The target is uS4, an RNA-binding protein of the small ribosomal subunit. The site spans several helices and loops, mixing basic side chains with exposed leucines.

Target sequence: MARNTQSIVKQSRREGYALHPKAHKALVKRTSPPGQQTSGRRSRPSQYALQLREKQKVKRLYGLLEKQFSKLMKEATASKDQSGTVLLEFLERRVDNVVYRAGLAPSRQGARQLVTHGHFTLNGRRIDIPSQRVSIGDNLLVRDKSKKSFYFKNIDQTSPPPSSIPSWIKPNRKSLSITITALPSRDDSEADIKDQLIVEYYSR

Starting 71-residue minibinder: QYYESIEEFIEAYEKLFEKLFKLILSYKHHINHHHDDDDDYYYYKSFVFDVEMTLDEMQDVLEELFAFLHD

The predicted pose of the binder on its target:
Amino acid sequence: MARNTQSIVKQSRREGYALHPKAHKALVKRTSPPGQQTSGRRSRPSQYALQLREKQKVKRLYGLLEKQFSKLMKEATASKDQSGTVLLEFLERRVDNVVYRAGLAPSRQGARQLVTHGHFTLNGRRIDIPSQRVSIGDNLLVRDKSKKSFYFKNIDQTSPPPSSIPSWIKPNRKSLSITITALPSRDDSEADIKDQLIVEYYSR
Amino acid sequence: QYYESIEEFIEAYEKLFEKLFKLILSYKHHINHHHDDDDDYYYYKSFVFDVEMTLDEMQDVLEELFAFLHD
């Protein structure tokens, strides 16, 4: 049936998730058409624009809606620790992110779909909420029914093993399980995130 | 992304409208051709979220435009 074969087409599309070097076209010599006076403007980004850009970058990286992201930031601000670091910890601890980091999905979007479709249990209980956060000692497991699906039967094709996995996440691709052995550190998040700008954006 | 001209804003918005249109067409195709009650439910949930995400991105572009116009 055509439905059964279409999953392989979806798998082929997922191979291209690395950022392509061509995405840095600002590094290529740019030639604007003559006569464009706006290209000669010497406008510096305002502090607001810098804060906004950083918030949108991180929000898009983790795939959250503004309502979800702002709520998470409020929770981080209520913490006694540095709120920017706490925000990044909360983002990394999301179940959808954990499934992605562990290599059971090729993207955070794919991981979110797998979670919302109820393919996982957390400590023996079925979950379908991508924003649920993991704690030390938690065990995520693909349900037995889901292991029979084309996606999980062919996991090495549908989600090839990643080159690196953070040390706080311990996956087992044979049993399709993930064990949480620590809390994430700042180093487990992308190094170029300027979390202080996000804190400042929401402090306005 | 920081916009340096109104043209860049227009281009960003055109891409988002194209994405939204493709989502709607894909949903229409799904409901017209192949049905399973459980498959339809999960497909609907994914569609709704993808539309919400696209609309959220459109709001982000408008906020960036607003920042550009006030510089």
């Amino acid at each position: 049936m055509a439905r059964n074969t279409q999953s392989i087409v979806k798998q082929s599309r997922r191979e291209g998730y690395a950022l392509h070097p061509k995405a840095h076209k600002a590094l290529v010599k740019r030639t604007s058409p003559p006569g464009q006076q706006t290209s000669g403007r010497r406008s510096r980004p305002s502090q607001y624009a810098l804060q906004l850009r950083e918030k949108q970058k991180v929000k898009r990286l983790y795939g959250l809606l503004e309502k979800q992201f702002s709520k998470l930031m409020k929770e981080a601000t209520a913490s006694k620790d540095q709120s920017g670091t706490v925000l990044l910890e909360f983002l990394e601890r999301r179940v959808d992110n954990v499934v992605y980091r562990a290599g059971l999905a090729p993207s955070r979007q794919g991981a979110r779909q797998l979670v919302t479709h109820g393919h996982f249990t957390l400590n023996g209980r079925r979950i379908d909420i991508p924003s649920q956060r993991v704690s030390i000692g938690d065990n995520l497991l693909v349900r037995d029914k889901s292991k029979k699906s084309f996606y999980f039967k062919n996991i090495d094709q549908t989600s090839p093993p990643p080159s690196s996995i953070p040390s706080w996440i311990k996956p087992n691709r044979k049993s399709l399980s993930i064990t949480i052995t620590a809390l994430p550190s700042r180093d487990d998040s992308e190094a170029d995130i300027k979390d202080q700008l996000i804190v400042e954006y929401y402090s306005r | 992304q920081y916009y340096e001209s109104i043209e860049e804003f227009i281009e960003a918005y055109e891409k988002l409208f194209e994405k939204l249109f493709k989502l709607i067409l894909s949903y229409k195709h799904h409901i017209n051709h192949h049905h399973d009650d459980d498959d339809d439910y999960y497909y609907y949930k994914s569609f709704v979220f993808d539309v919400e995400m696209t609309l959220d991105e459109m709001q982000d572009v408008l906020e960036e435009l607003f920042a550009f116009l006030h510089d």

Every structure and outcome here comes from computation, with nothing measured in an assay.

## Round 1: Tyr42→Leu, Asp56→Glu

On the binder's second helix, Tyr42 rests against target Thr116 and His117. Binder Asp56 salt-bridges target Lys59, touches Leu65 and hydrogen-bonds to the Glu66 backbone. What follows from these edits is a predicted impairment of binding. The variant cannot be placed reliably, so contacts cannot tell us which edit is responsible.

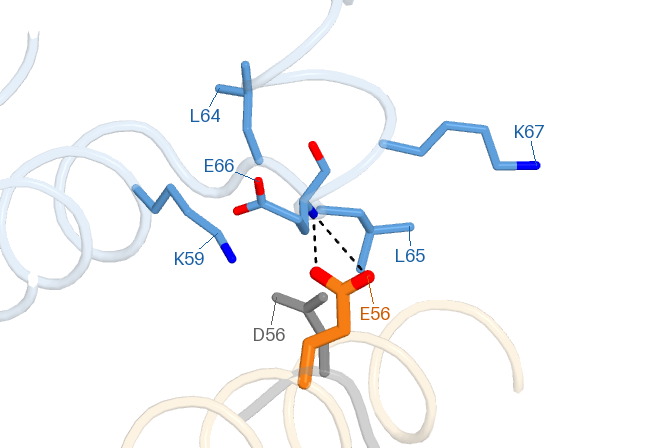
Asp56→Glu near target Lys59, Leu65 and Glu66, with the old side chain gray, the new one orange and target residues blue. Only one of the repeated predictions is pictured each time, with dashes for its possible hydrogen bonds; the text follows the consensus of the predictions, so the two can differ.

## Round 2: Gln1→Arg, Asp56→Asn

Binder Gln1 has no steady partner, while Asp56 pairs with target Lys59. The edits seem to diminish predicted affinity. Arg1 grazes target Arg53, and Asn56 keeps the aspartate's partners but trades the salt bridge for a hydrogen bond, suggesting that the charge matters.

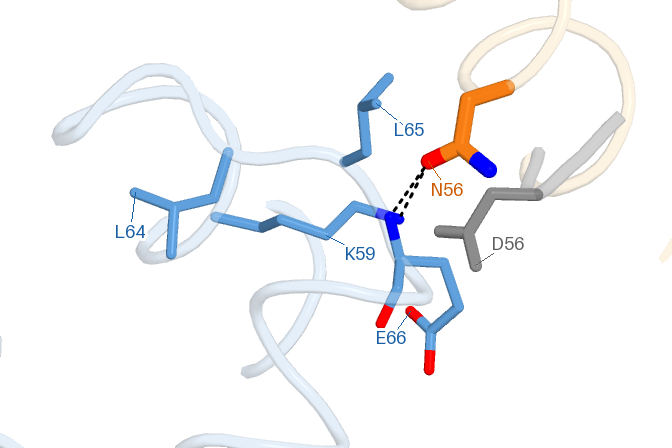
Asp56→Asn beside target Lys59, Leu65 and Glu66.

## Round 3: Glu57→Ser, Glu64→Arg

Binder Glu57 salt-bridges target Arg60, and Glu64 lies against target Leu52. The edits are predicted to leave binding about unchanged, so the starting design stays. Target Arg60 now hydrogen-bonds to binder Ser57 and pairs with Asp56. Arg64 touches target Leu52, Arg53 and Gln56, but repulsion from Arg53 may offset the added packing.

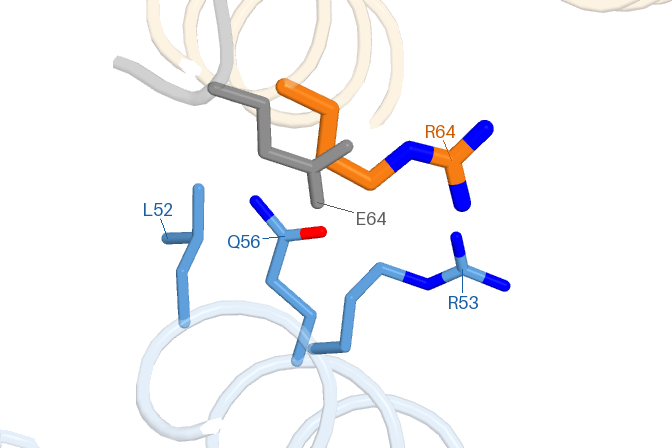
Glu64→Arg beside target Leu52, Arg53 and Gln56.

## Round 4: His35→Lys, Met53→Gln

His35, in a binder loop, has no steady contact, whereas Met53 nestles against target Gly63, Leu64 and Leu65. Carrying both edits, the binder forms a far weaker modelled interaction than the best design so far. No reliable placement emerges. A polar amide probably suits this greasy patch poorly, though that edit is not tested alone.

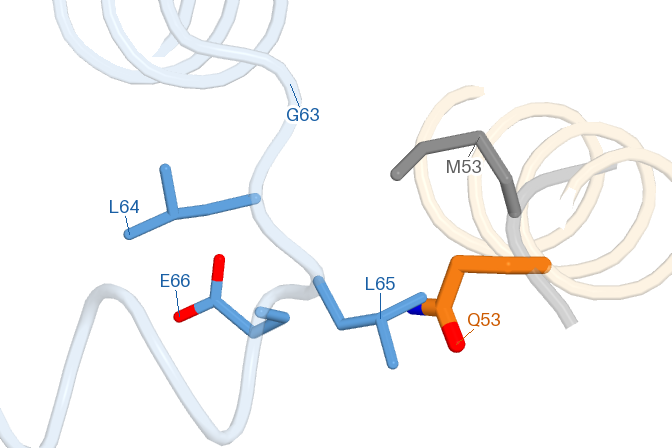
Met53→Gln, overlaid on the earlier pose, by target Gly63, Leu64 and Leu65.

## Round 5: Leu25→Lys, Glu57→Gln

Leu25, on the binder's first helix, has no lasting target contact, and Glu57 pairs with target Arg60. Predicted engagement intensifies, and both edits are carried forward. Neither new residue holds the target steadily, but the binder shifts and its Ser46 gains a hydrogen bond to target His117. The benefit may be indirect.

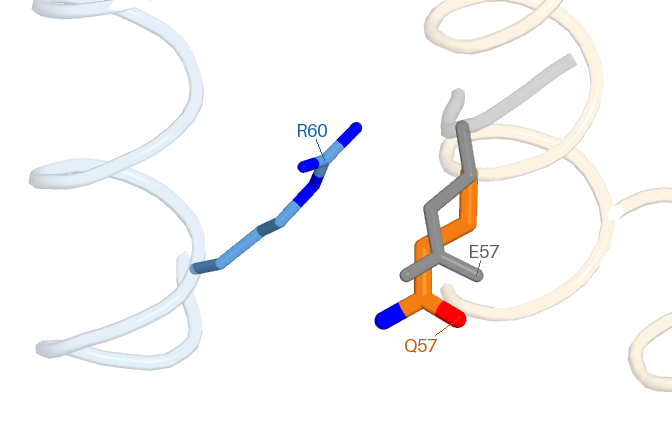
Glu57→Gln near target Arg60.

## Round 6: Val48→Lys, Glu64→Leu

Binder Val48 lacks a steady partner, while Glu64 now touches target Leu52 and Gln56 and salt-bridges Arg60. The computed result is enhanced binding, and both edits stay. Lys48 finds no partner, and Leu64 still meets target Leu52 and Gln56. Leucine against leucine may outweigh losing both the salt bridge and binder Glu63's hydrogen bonds to target Tyr48 and Tyr201.

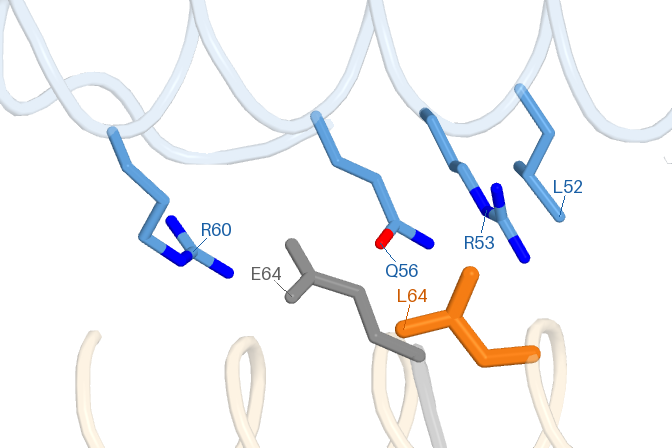
Glu64→Leu among target Leu52, Gln56 and Arg60.

## Round 7: Tyr42→Ser, Asp56→Tyr

Binder Tyr42 touches target Thr116 and His117 and hydrogen-bonds to Arg126, while Asp56 bridges target Lys59 and Arg60. The pair appears to cut predicted affinity sharply, leaving no dependable model of the complex. Removing one ring's packing while forcing another into a charged spot could explain it.

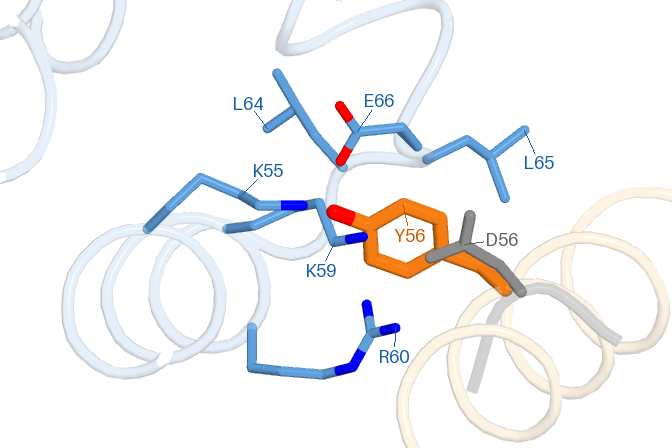
Asp56→Tyr, overlaid on the earlier pose, near target Lys59, Arg60 and Leu65.

## Round 8: Glu7→Asp, Phe49→Val

Binder Glu7 makes no steady contact, and Phe49 lies on target Leu65 and Arg112. These edits are predicted to weaken binding greatly. Asp7 only brushes target Arg30, and Val49 scarcely reaches target Arg112. Binder Tyr42 leaves target Thr116, and the hydrogen bond to target His117 disappears. Valine is probably too small to replace the ring.

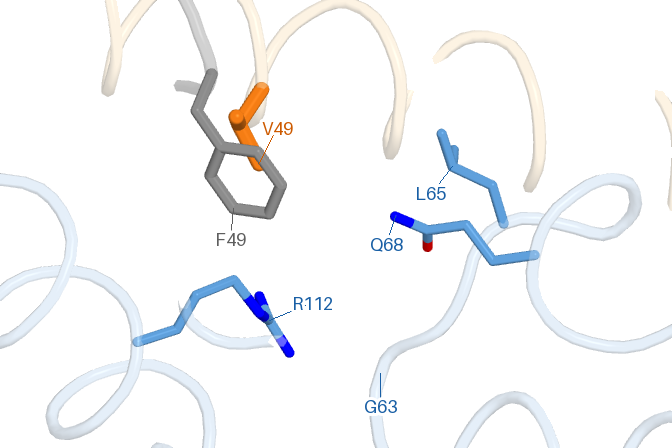
Phe49→Val beside target Leu65 and Arg112.

## Round 9: Gln1→Lys, Glu7→Phe, Asp60→Gln, His70→Tyr

Binder Asp60 contacts target Gln56 and salt-bridges Lys59 and Arg60. Gln1 skims a target loop, while binder Glu7 and His70 have no steady partners. The variant's modelled interaction is far weaker than that of the best design so far. Gln60 keeps target Gln56 but loses the salt bridges, the likeliest cause, since the other new residues make little or no contact.

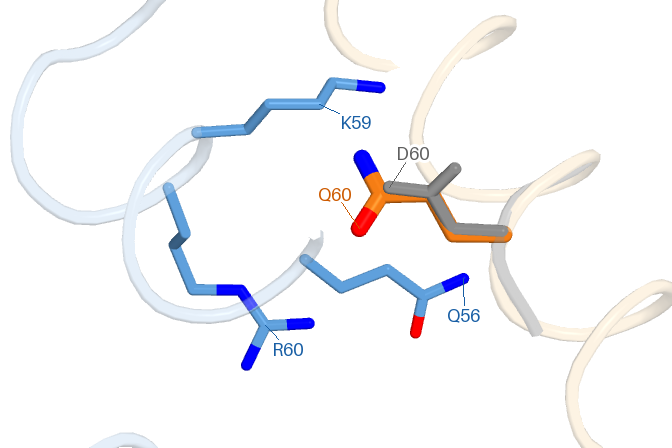
Asp60→Gln by target Gln56, Lys59 and Arg60, with the old binder overlaid on the new pose.

## Round 10: Ile6→Val, Phe21→Glu, Gln57→Lys, Asp71→Glu

Binder Ile6 grazes target Leu27, Phe21 has no steady contact, Gln57 leans on target Arg60, and the terminal Asp71 brushes target Ser46 and Ala49. Computed engagement strengthens, and all four edits are kept.

Glu71 settles against target Pro45 and Ser46 and hydrogen-bonds to the latter's backbone, so its extra reach may help. Binder Val6 and Glu21 have no steady contacts, and Lys57 touches target Arg60 despite their like charges. No single edit can take the credit.

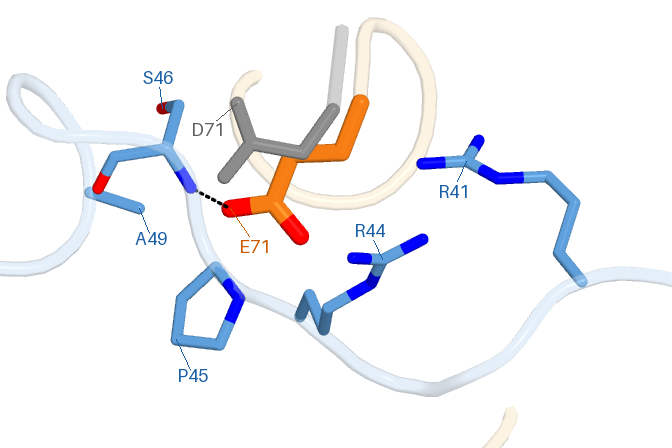
Asp71→Glu by target Pro45, Ser46 and Ala49, with the old binder overlaid on the new pose.

## Round 11: Ile10→Met, Glu14→Asp, Phe17→Tyr, Asp56→Glu

Of the three first-helix residues, only Phe17 has a steady partner, target Arg13. Asp56 bridges target Lys59 and Arg60. The predicted consequence is impaired binding. Met10 gains packing against target His24 and Leu27, but binder Asp14 and Tyr17 make only glancing contacts, and Glu56 loses target Arg60. Together with round 1, this hints that glutamate is too long here.

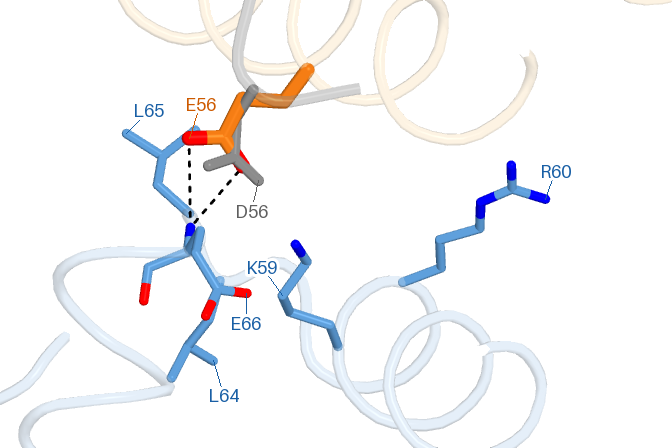
Asp56→Glu among target Lys59, Arg60, Leu65 and Glu66.

## Round 12: Glu63→Val, Phe68→Asp

Binder Glu63 sits against target Leu52, and Phe68 skims target Arg41. The edits seem to lower modelled affinity. Val63 retains its contact, Asp68 has no steady one, and binder Asp60 loses its backbone hydrogen bond to target Gln56. Valine's poor helix propensity or the missing ring might contribute.

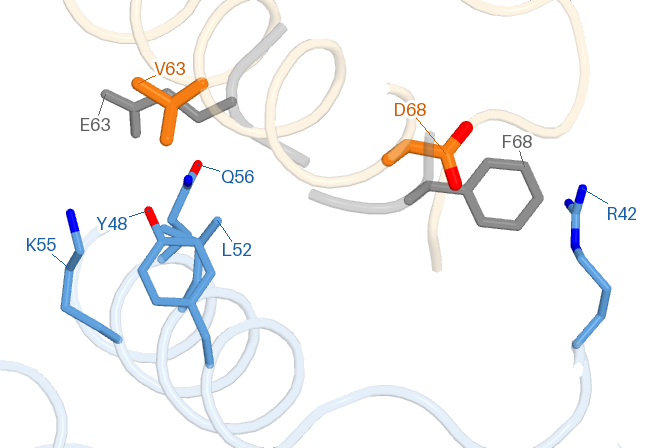
Glu63→Val and Phe68→Asp with target Arg42, Tyr48, Leu52 and Gln56.

## Round 13: Ile10→Val, Phe17→Ala, Tyr44→Lys, Glu71→Gln

Binder Ile10 and Tyr44 lack steady partners, Phe17 touches target Arg13, and Glu71 holds target Pro45 and Ser46. Binding is predicted to stay about the same, and the edits are not kept. Of these contacts, only Gln71 against target Pro45 remains. The others may be dispensable, which tempers the explanation for round 10.

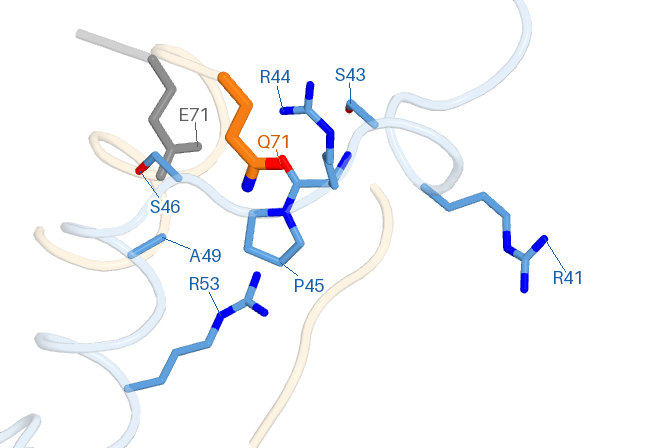
Glu71→Gln near target Pro45 and Ser46.

## Round 14: Glu11→Ala, Leu20→Ile, Phe49→Asp, Glu63→Ile

Binder Glu11 and Leu20 have no lasting contacts, Phe49 covers target Leu65 and Arg112, and Glu63 meets target Leu52. With these edits, the computed interaction is far weaker than for the best design so far, and its geometry is uncertain. As in round 8, losing the phenyl ring is the main suspect.

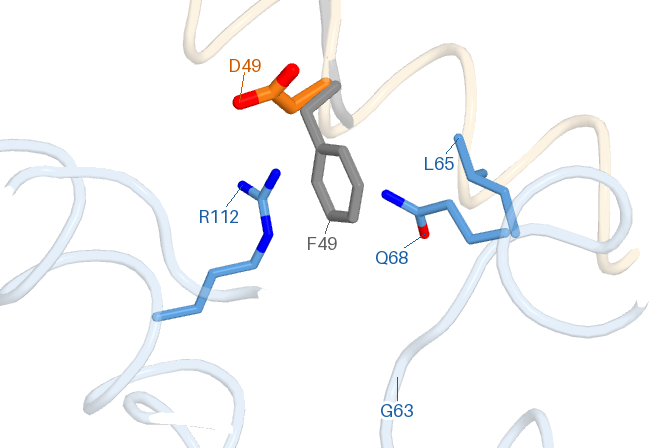
Phe49→Asp, overlaid on the earlier pose, by target Leu65 and Arg112.

## Round 15: Ser46→Asp, Glu63→Asp

Binder Ser46 now only grazes target His117, while Glu63 touches target Leu52. Predicted engagement increases, and both edits are adopted. Asp63 keeps its partner, and Asp46 hydrogen-bonds to target Gln113 and His117. Binder Tyr42 and Lys45 also gain hydrogen bonds to the target backbone at His117 and Thr116, respectively. This polar network plausibly explains the gain.

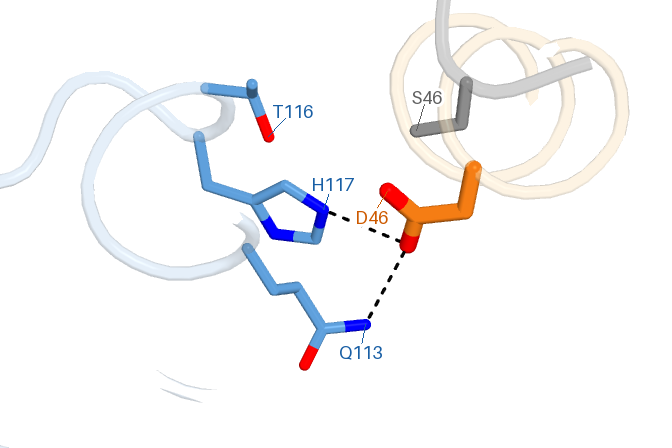
Ser46→Asp beside target Gln113, Thr116 and His117.

## Round 16: Asn32→Lys, Phe49→Tyr

Binder Asn32 has no steady contact, and Phe49 rests on target Leu65 and Arg112. What follows is a large predicted loss of binding. Lys32 stays unpartnered. Tyr49 keeps target Arg112 and hydrogen-bonds to the Gly63 backbone but leaves Leu65, while binder Lys45 loses its bond to target Thr116. Accommodating the hydroxyl may pull the ring off its hydrophobic seat.

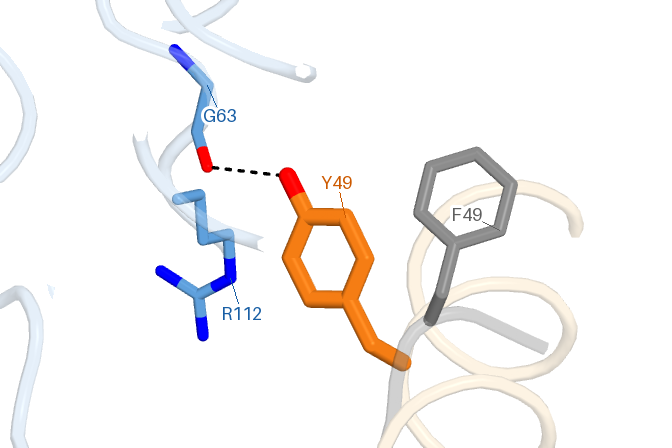
Phe49→Tyr by target Gly63 and Arg112, with the old binder overlaid on the new pose.

## What the target wants

The best design overall comes from round 15, with predicted binding far stronger than at the start.

Final sequence: QYYESVEEFIEAYEKLFEKLEKLIKSYKHHINHHHDDDDDYYYYKDFKFDVEMTLDKMQDVLDLLFAFLHE

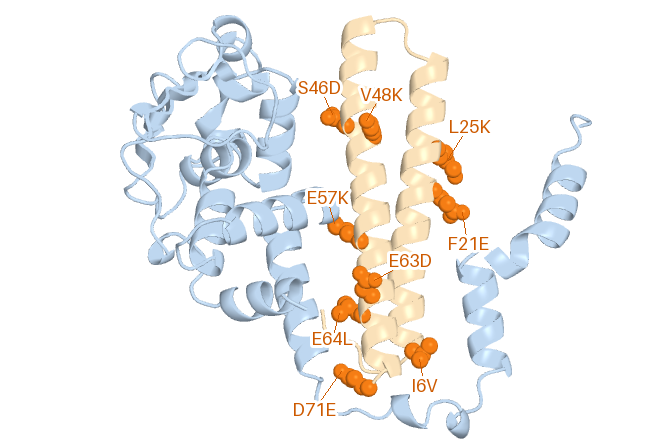
The final complex, with the target pale blue, the binder pale orange and side chains that differ from the start as orange spheres.

The predictions favor an interface carried by the binder's second helix. Its hydrophobic center is Phe49 and Met53 around target Leu65, with Leu64 farther along against target Leu52. Short acids suit the polar spots: Asp56 and Asp60 by target Lys59 and Arg60, and Asp46, alongside Tyr42, at target Gln113 and His117. Binder positions 57 and 71 look more permissive.

Because edits always come in groups, these assignments remain inferences. Still, the predictions argue against shrinking Phe49 or adding polarity to it, making Met53 polar, removing the Tyr42 ring, lengthening Asp56, or neutralizing either Asp56 or Asp60.